Interviewer: Which surface of the target does the binder cover?

Designer: The target is alkylmercury lyase from Actinomycetes. The binder, a nanobody, lies across a helix, a neighbouring strand and the loop joining them. Every structure and binding effect described here is computed rather than measured.

Interviewer: Here is the target: MRVEMLIVPDCPNGPVLKERLELVLAGRTDVELAEHVVEGQAEAERRGMHGSPTLLVDGRDPFAEPDAPATVSCRLYRSADGRIGGAPSMEELRRVLGIPGTGTGGADRAAGRAG

And the starting nanobody, numbered sequentially rather than by an antibody scheme: QVQLQESGGGLVQPGGSLRLSCAASGFTFSDNNMYWVRQAPEKGLEWVSTIYASDGSTYYKDSVKGRFTVSRDNAKNTLYLQMNSLKPEDAAQYYCAKGFIWKINGERTPGGNIYRGQGTQVTVSS

Structure prediction before any mutation:
């Protein structure tokens, strides 16, 4: 599985998403992690950046709305409990990455296998 | 608790050899990719080598390729680094590590949540 984080230079939410990805993916040995610093609209269009940070899972943004435009602007994420942040929550990341709720600490949903 | 304990460092002359070892406990060693990383004084943590759990594939920083060999013994929960033809620029604290390595603009970089031991010092001087 390939997991890519697209950020603009000095994005304050890049480190937040990076830390969450490492926690959610802990124990996986089949994941390639990449970070790309996107400095302009043309690169945002080529890479499919929908604001900073963008997560791509096997080349697709699992949080993209239909017809989402490519942009280098700041991005907001809404969690299932209605909270708004600059990066996806741990729960949302587990869901889009197919990770059961077995991880280091926190409230998780024990599923046992990926759906 | 994840525990990693490095050993085998020391003082060698340029061109010399050292073999580093890392005793691992508190996790299923055979199920984990393992890394060697190093840190010179007042410098950041630098990726040196990777060995994959799945197929045992190995990868090296360009400056050590051909001189260093990473290996593992899953029966002993031990990671090794054979260092040959040592150069002054190889002098550093060497760490056995567990976690993720990121490709950042094509360069392999240790992740923020990497687990490592206390390290073992490698000093190369004439």
């Amino acid at each position: 599985m390939r997991v890519e984080m697209l950020i603009v230079p000095d994005c304050p939410n890049g480190p937040v998403l990076k830390e969450r990805l490492e926690l959610v993916l802990a124990g996986r040995t089949d994941v390639e992690l990449a970070e790309h610093v996107v400095e302009g609209q043309a690169e945002a269009e080529r890479r499919g950046m929908h604001g900073s940070p963008t997560l791509l899972v096997d080349g697709r943004d699992p949080f993209a709305e239909p017809d989402a435009p490519a942009t280098v602007s700041c991005r907001l994420y809404r969690s299932a409990d209605g909270r708004i942040g600059g990066a996806p929550s741990m729960e949302e990341l587990r869901r889009v990455l197919g990770i059961p709720g077995t991880g280091t600490g926190g409230a998780d949903r024990a599923a046992g296998r990926a759906g | 608790q994840v525990q990693l304990q490095e050993s085998g460092g020391g003082l060698v002359q340029p061109g010399g050899s050292l073999r580093l070892s890392c005793a691992a406990s508190g996790f299923t060693f055979s199920d984990n990719n393992m890394y060697w990383v190093r840190q010179a004084p007042e410098k950041g943590l630098e990726w040196v080598s990777t060995i994959y759990a799945s197929d045992g594939s190995t990868y090296y920083k360009d400056s050590v390729k051909g001189r260093f060999t990473v290996s593992r013994d899953n029966a002993k929960n031990t990671l090794y680094l054979q260092m040959n033809s040592l150069k002054p620029e190889d002098a550093a604290q060497y760490y056995c590590a567990k976690g993720f390595i990121w490709k950042i603009n094509g360069e392999r970089t240790p992740g923020g949540n990497i687990y490592r031991g206390q390290g073992t010092q490698v000093t190369v001087s004439s």

Following F100R, how does the binder compare with the starting design?

Designer: It is predicted to bind far worse. F100, in CDR3, rests against the target's E22, L25, A26 and L33. Arginine keeps L33 and hydrogen-bonds to the target backbone at L25 and V31, but the binder shifts. Despite a new salt bridge elsewhere, the backbone of binder G112 and N113 lets go of E22. This largely nonpolar patch seems to prefer a ring. F100 stays.

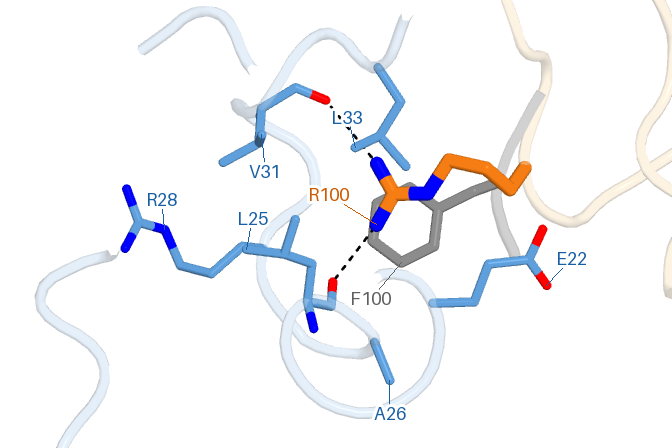
F100R near target E22, L25, A26, V31 and L33, with the old side chain gray, the new one orange and target residues blue. Throughout, dashed lines are the polar contacts of just the one model drawn; a bond that most other predictions lack is treated as absent in the text.

Interviewer: Does Y52N/K103E reduce binding?

Designer: No, predicted binding increases. Binder position 103 pairs its backbone with the target strand at L33 and E35. Glutamate preserves that and adds a salt bridge to target R2. In CDR2, Y52N gives up only a faint contact with target T29. The charge reversal is the likelier cause, though neither mutation appears alone. This mutant becomes the working design.

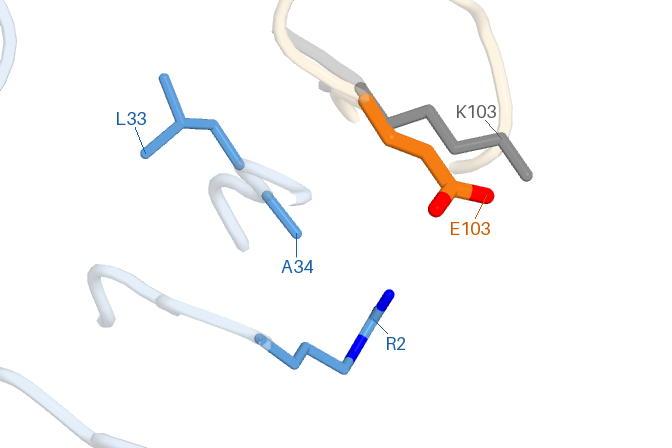
K103E with target R2, L33 and A34.

Interviewer: Tell me plainly whether F100L/N105S helps or harms.

Designer: It harms, by the prediction. Leucine remains hydrophobic but no longer reaches target A26, while serine at 105, like the asparagine, only grazes the strand. Binder D31 gains a backbone hydrogen bond to target T29, but the salt bridge to R2 disappears. Either mutation could be responsible, and neither is kept.

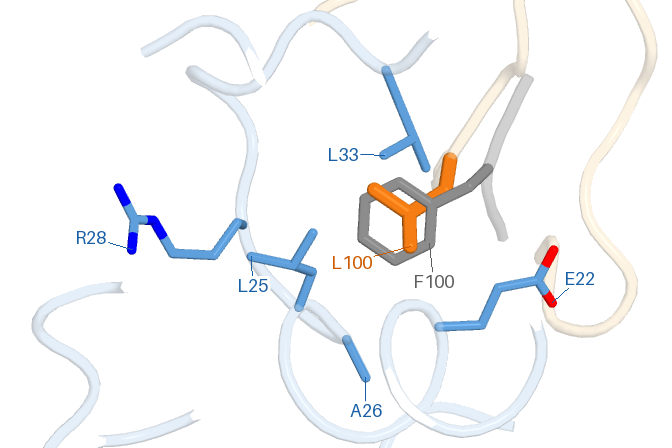
F100L with target E22, L25, A26 and L33.

Interviewer: Give me a call on W102I: keep, cut, or indifferent?

Designer: Cut; computed binding worsens greatly. Binder W102 spans helix and strand, touching target K18, L21, E22, L33 and A34 and hydrogen-bonding to E22. Isoleucine has neither the broad ring nor its NH donor, which probably explains the loss. The mutant cannot be placed reliably, so its contacts are unknown.

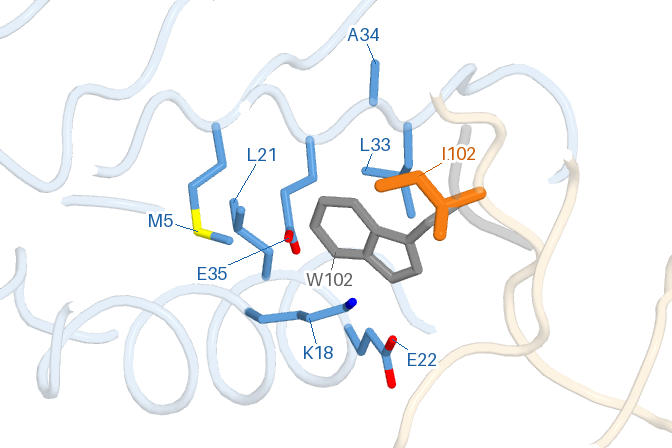
W102I laid onto the earlier design's pose, among target K18, L21, E22, L33 and A34.

Interviewer: With I104Y, does the binder become less sticky?

Designer: Yes, it is modelled as less sticky, so I104 stays. This CDR3 residue lies against target E35, and tyrosine reaches V37 as well. The contacts don't explain the decline.

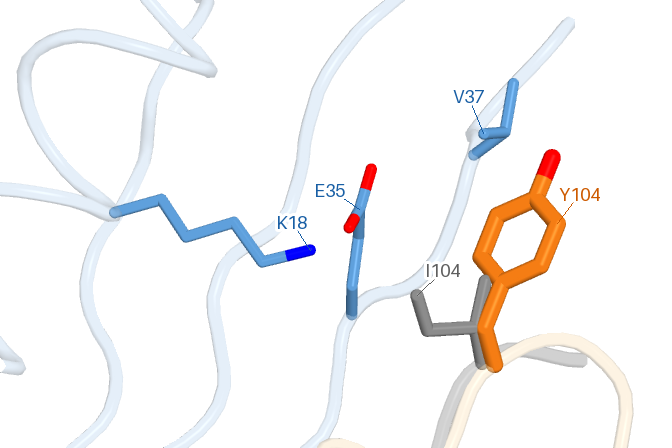
I104Y with target K18, E35 and V37.

Interviewer: Is G111L harmful or helpful?

Designer: Very harmful, the prediction suggests. Binder G111 skims target E22, whereas leucine skims K18. Meanwhile its CDR3 neighbours G112 and N113 each lose a hydrogen bond to E22. Glycine's small size or backbone freedom may let this stretch sit against the helix, and it is retained.

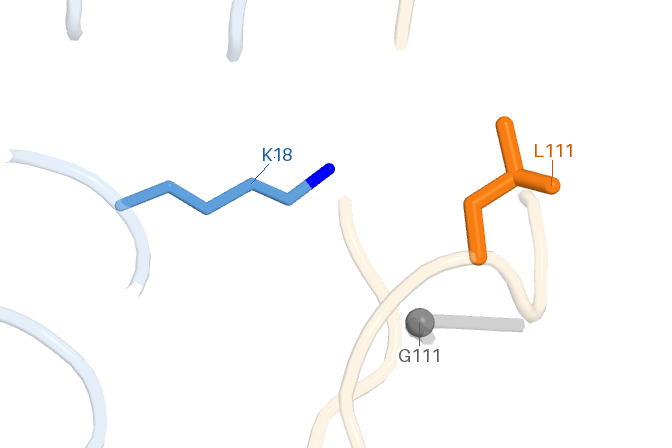
G111L near target K18, with the old binder laid onto the new pose.

Interviewer: Following G112P, how does the binder compare with the working design?

Designer: It is predicted to bind better. Binder G112 offers a backbone hydrogen bond to target E22. Proline, with no backbone NH, instead lays its ring against K18 and E22. That packing, perhaps with a stiffer loop, seems to outweigh the lost bond. G112P joins Y52N/K103E in the working design.

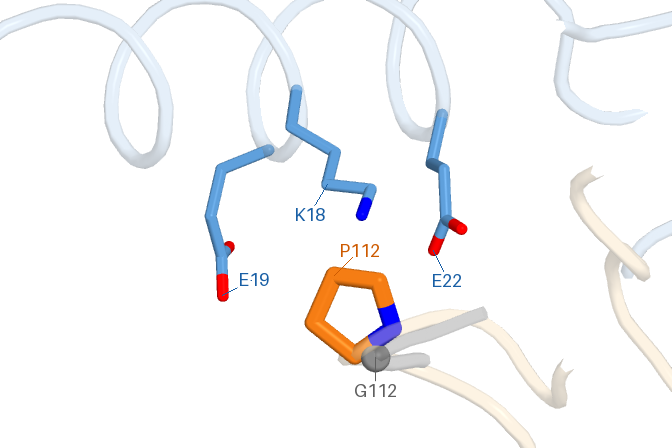
G112P with target K18, E19 and E22.

Interviewer: On that background, does I104Y reduce binding?

Designer: Yes, it sharply reduces predicted binding. Tyrosine again adds target V37 to the E35 contact, and this time the binder moves. Both results hint that the larger ring suits this spot poorly, although the contacts don't show why. Isoleucine remains.

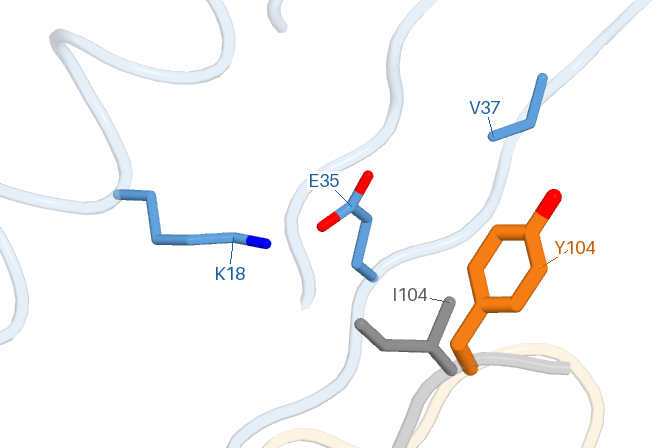
I104Y in the P112 background, with target K18, E35 and V37.

Interviewer: Plainly, does D31T help or harm?

Designer: Neither, really, as computed. D31, in CDR1, brushes target T29 and the target stretch from A110 to R113. Threonine brushes only T29 and the pose changes, so those light contacts appear dispensable. The working design is unchanged.

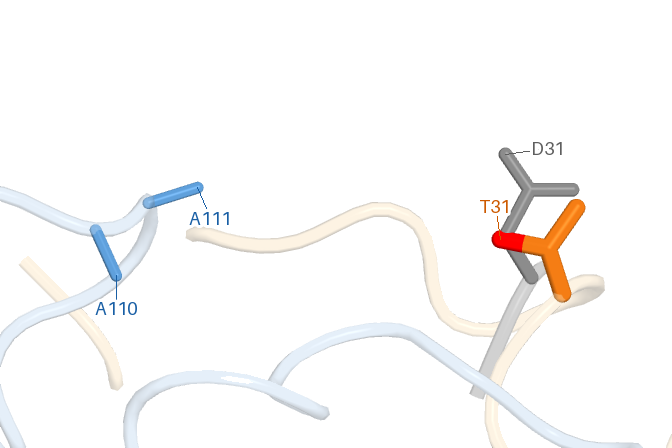
D31T with target A110 and A111.

Interviewer: Your call on G111Y: keep, cut, or indifferent?

Designer: Cut; expected binding worsens. Where glycine hardly meets the target, tyrosine leans on K18 and hydrogen-bonds to E35. But the binder repositions: its W102 trades target E22 for M5, and its P112 loses both K18 and E22. As with leucine, a bulky side chain here seems to cost the neighbours their hold on the helix.

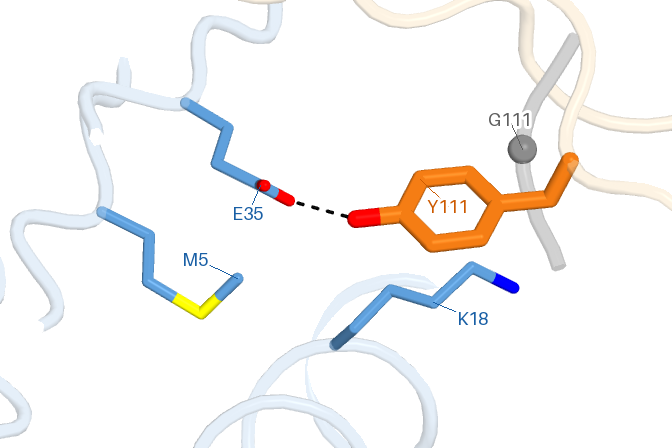
G111Y with target M5, K18 and E35, the old binder laid onto the new pose.

Interviewer: Does N32W make the binder less sticky?

Designer: Yes, less sticky in the prediction. N32, in CDR1, makes only glancing contact with the target's G112. Tryptophan settles against target A26 and G27, so the contacts offer no clear reason for the loss. The mutation is dropped.

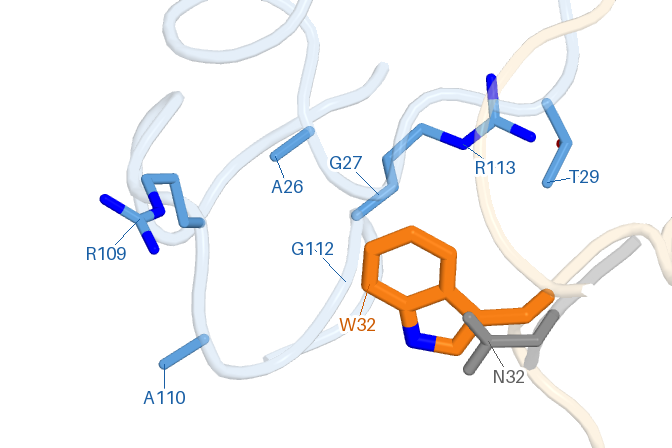
N32W with target A26, G27, T29 and G112.

Interviewer: Is F100R/I101V harmful or helpful?

Designer: Harmful, going by the modelling. Arginine hydrogen-bonds to the target backbone at L25, R28 and V31 but gives up the ring's packing against L25 and A26. Position 101 just grazes target L33 either way. Binder N105 gains a hydrogen bond to target V37, while W102 loses its packing against E22 and N113 its backbone bond there. That echoes F100R alone, making arginine the likelier culprit. Neither mutation carries forward.

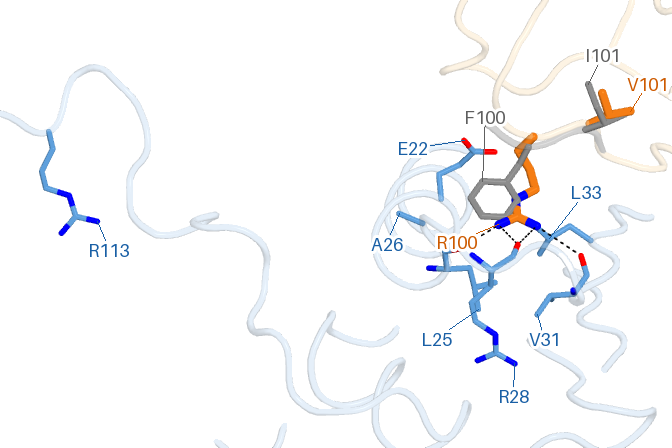
F100R/I101V with target E22, L25, A26, R28, V31 and L33.

Interviewer: How does D31M/W102I compare with the working design?

Designer: It is predicted to bind far worse and is set aside. No dependable pose emerges to show what replaces D31's light contacts or W102's bridge between helix and strand. W102I alone behaves the same way, so losing tryptophan is probably sufficient.

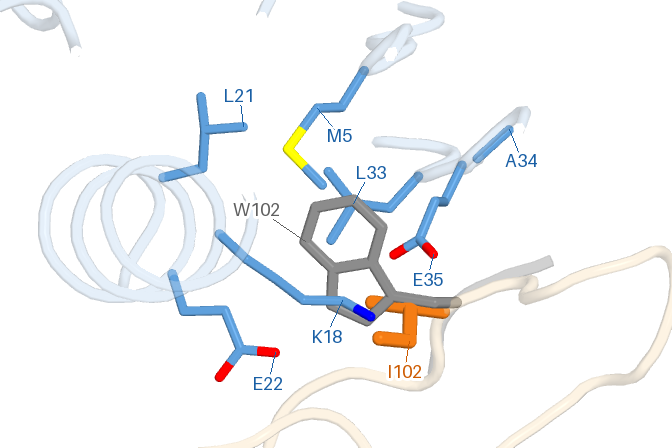
W102I from D31M/W102I, laid onto the earlier design's pose among target K18, L21, E22, L33 and A34.

Interviewer: Does F27M/D31L reduce binding?

Designer: No, predicted binding holds. Binder position 27 has no lasting target contact with either side chain, and leucine at 31 keeps only the faint touch on target T29. Both CDR1 positions look peripheral. With no gain, the mutant isn't adopted.

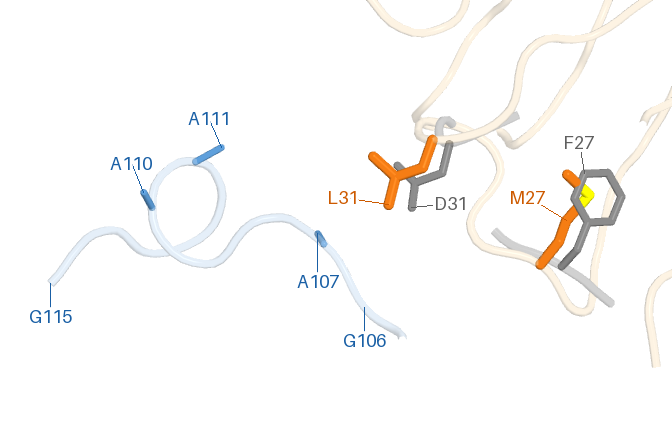
F27M/D31L with target G106, A107, A110, A111 and G115.

Interviewer: Tell me whether I101V by itself helps or harms.

Designer: Neither, really; computed binding is about level, and I101 stays. Isoleucine and the shorter valine both scarcely reach target L33. This supports blaming arginine in F100R/I101V.

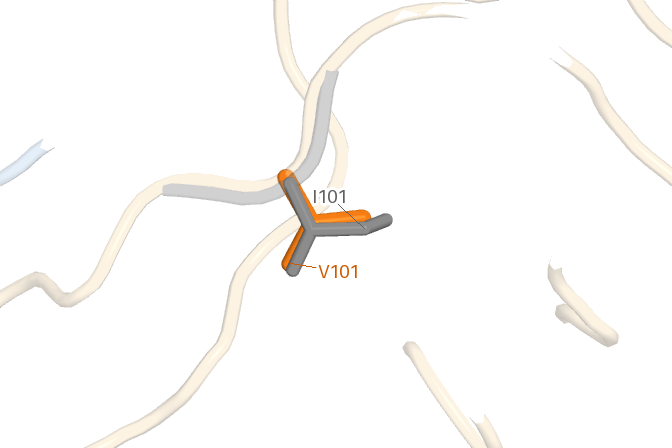
I101V, with no target residue close enough to be drawn.

Interviewer: Which design comes out best overall?

Designer: The one carrying Y52N/K103E/G112P. It is predicted to bind far better than the start, with a confidently modelled interface. Its sequence is: QVQLQESGGGLVQPGGSLRLSCAASGFTFSDNNMYWVRQAPEKGLEWVSTINASDGSTYYKDSVKGRFTVSRDNAKNTLYLQMNSLKPEDAAQYYCAKGFIWEINGERTPGPNIYRGQGTQVTVSS

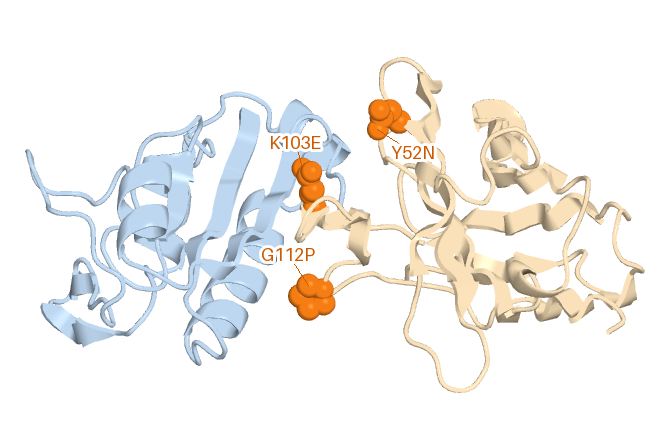
The whole final complex, target pale blue and binder pale orange, with the side chains of Y52N/K103E/G112P as orange spheres.

Interviewer: So what does this target want from a binder?

Designer: The predictions favor an interface carried by CDR3, with aromatic side chains between helix and strand: phenylalanine at 100 and tryptophan at 102. Along the strand, they favor backbone pairing at 103, probably with an acidic side chain for target R2, and isoleucine at 104 against E35. At the helix, they favor glycine at binder 111, proline at 112 against target K18 and E22, and N113 hydrogen-bonding to E19 and E22. In CDR1, N33 holds target T29, while position 31 tolerates threonine or leucine.

They disfavor arginine at 100, isoleucine at 102, tyrosine at 104, tryptophan at 32 and bulk at 111. Extra contact alone doesn't ensure better predicted binding, especially when it loosens the binder's grip around target E22.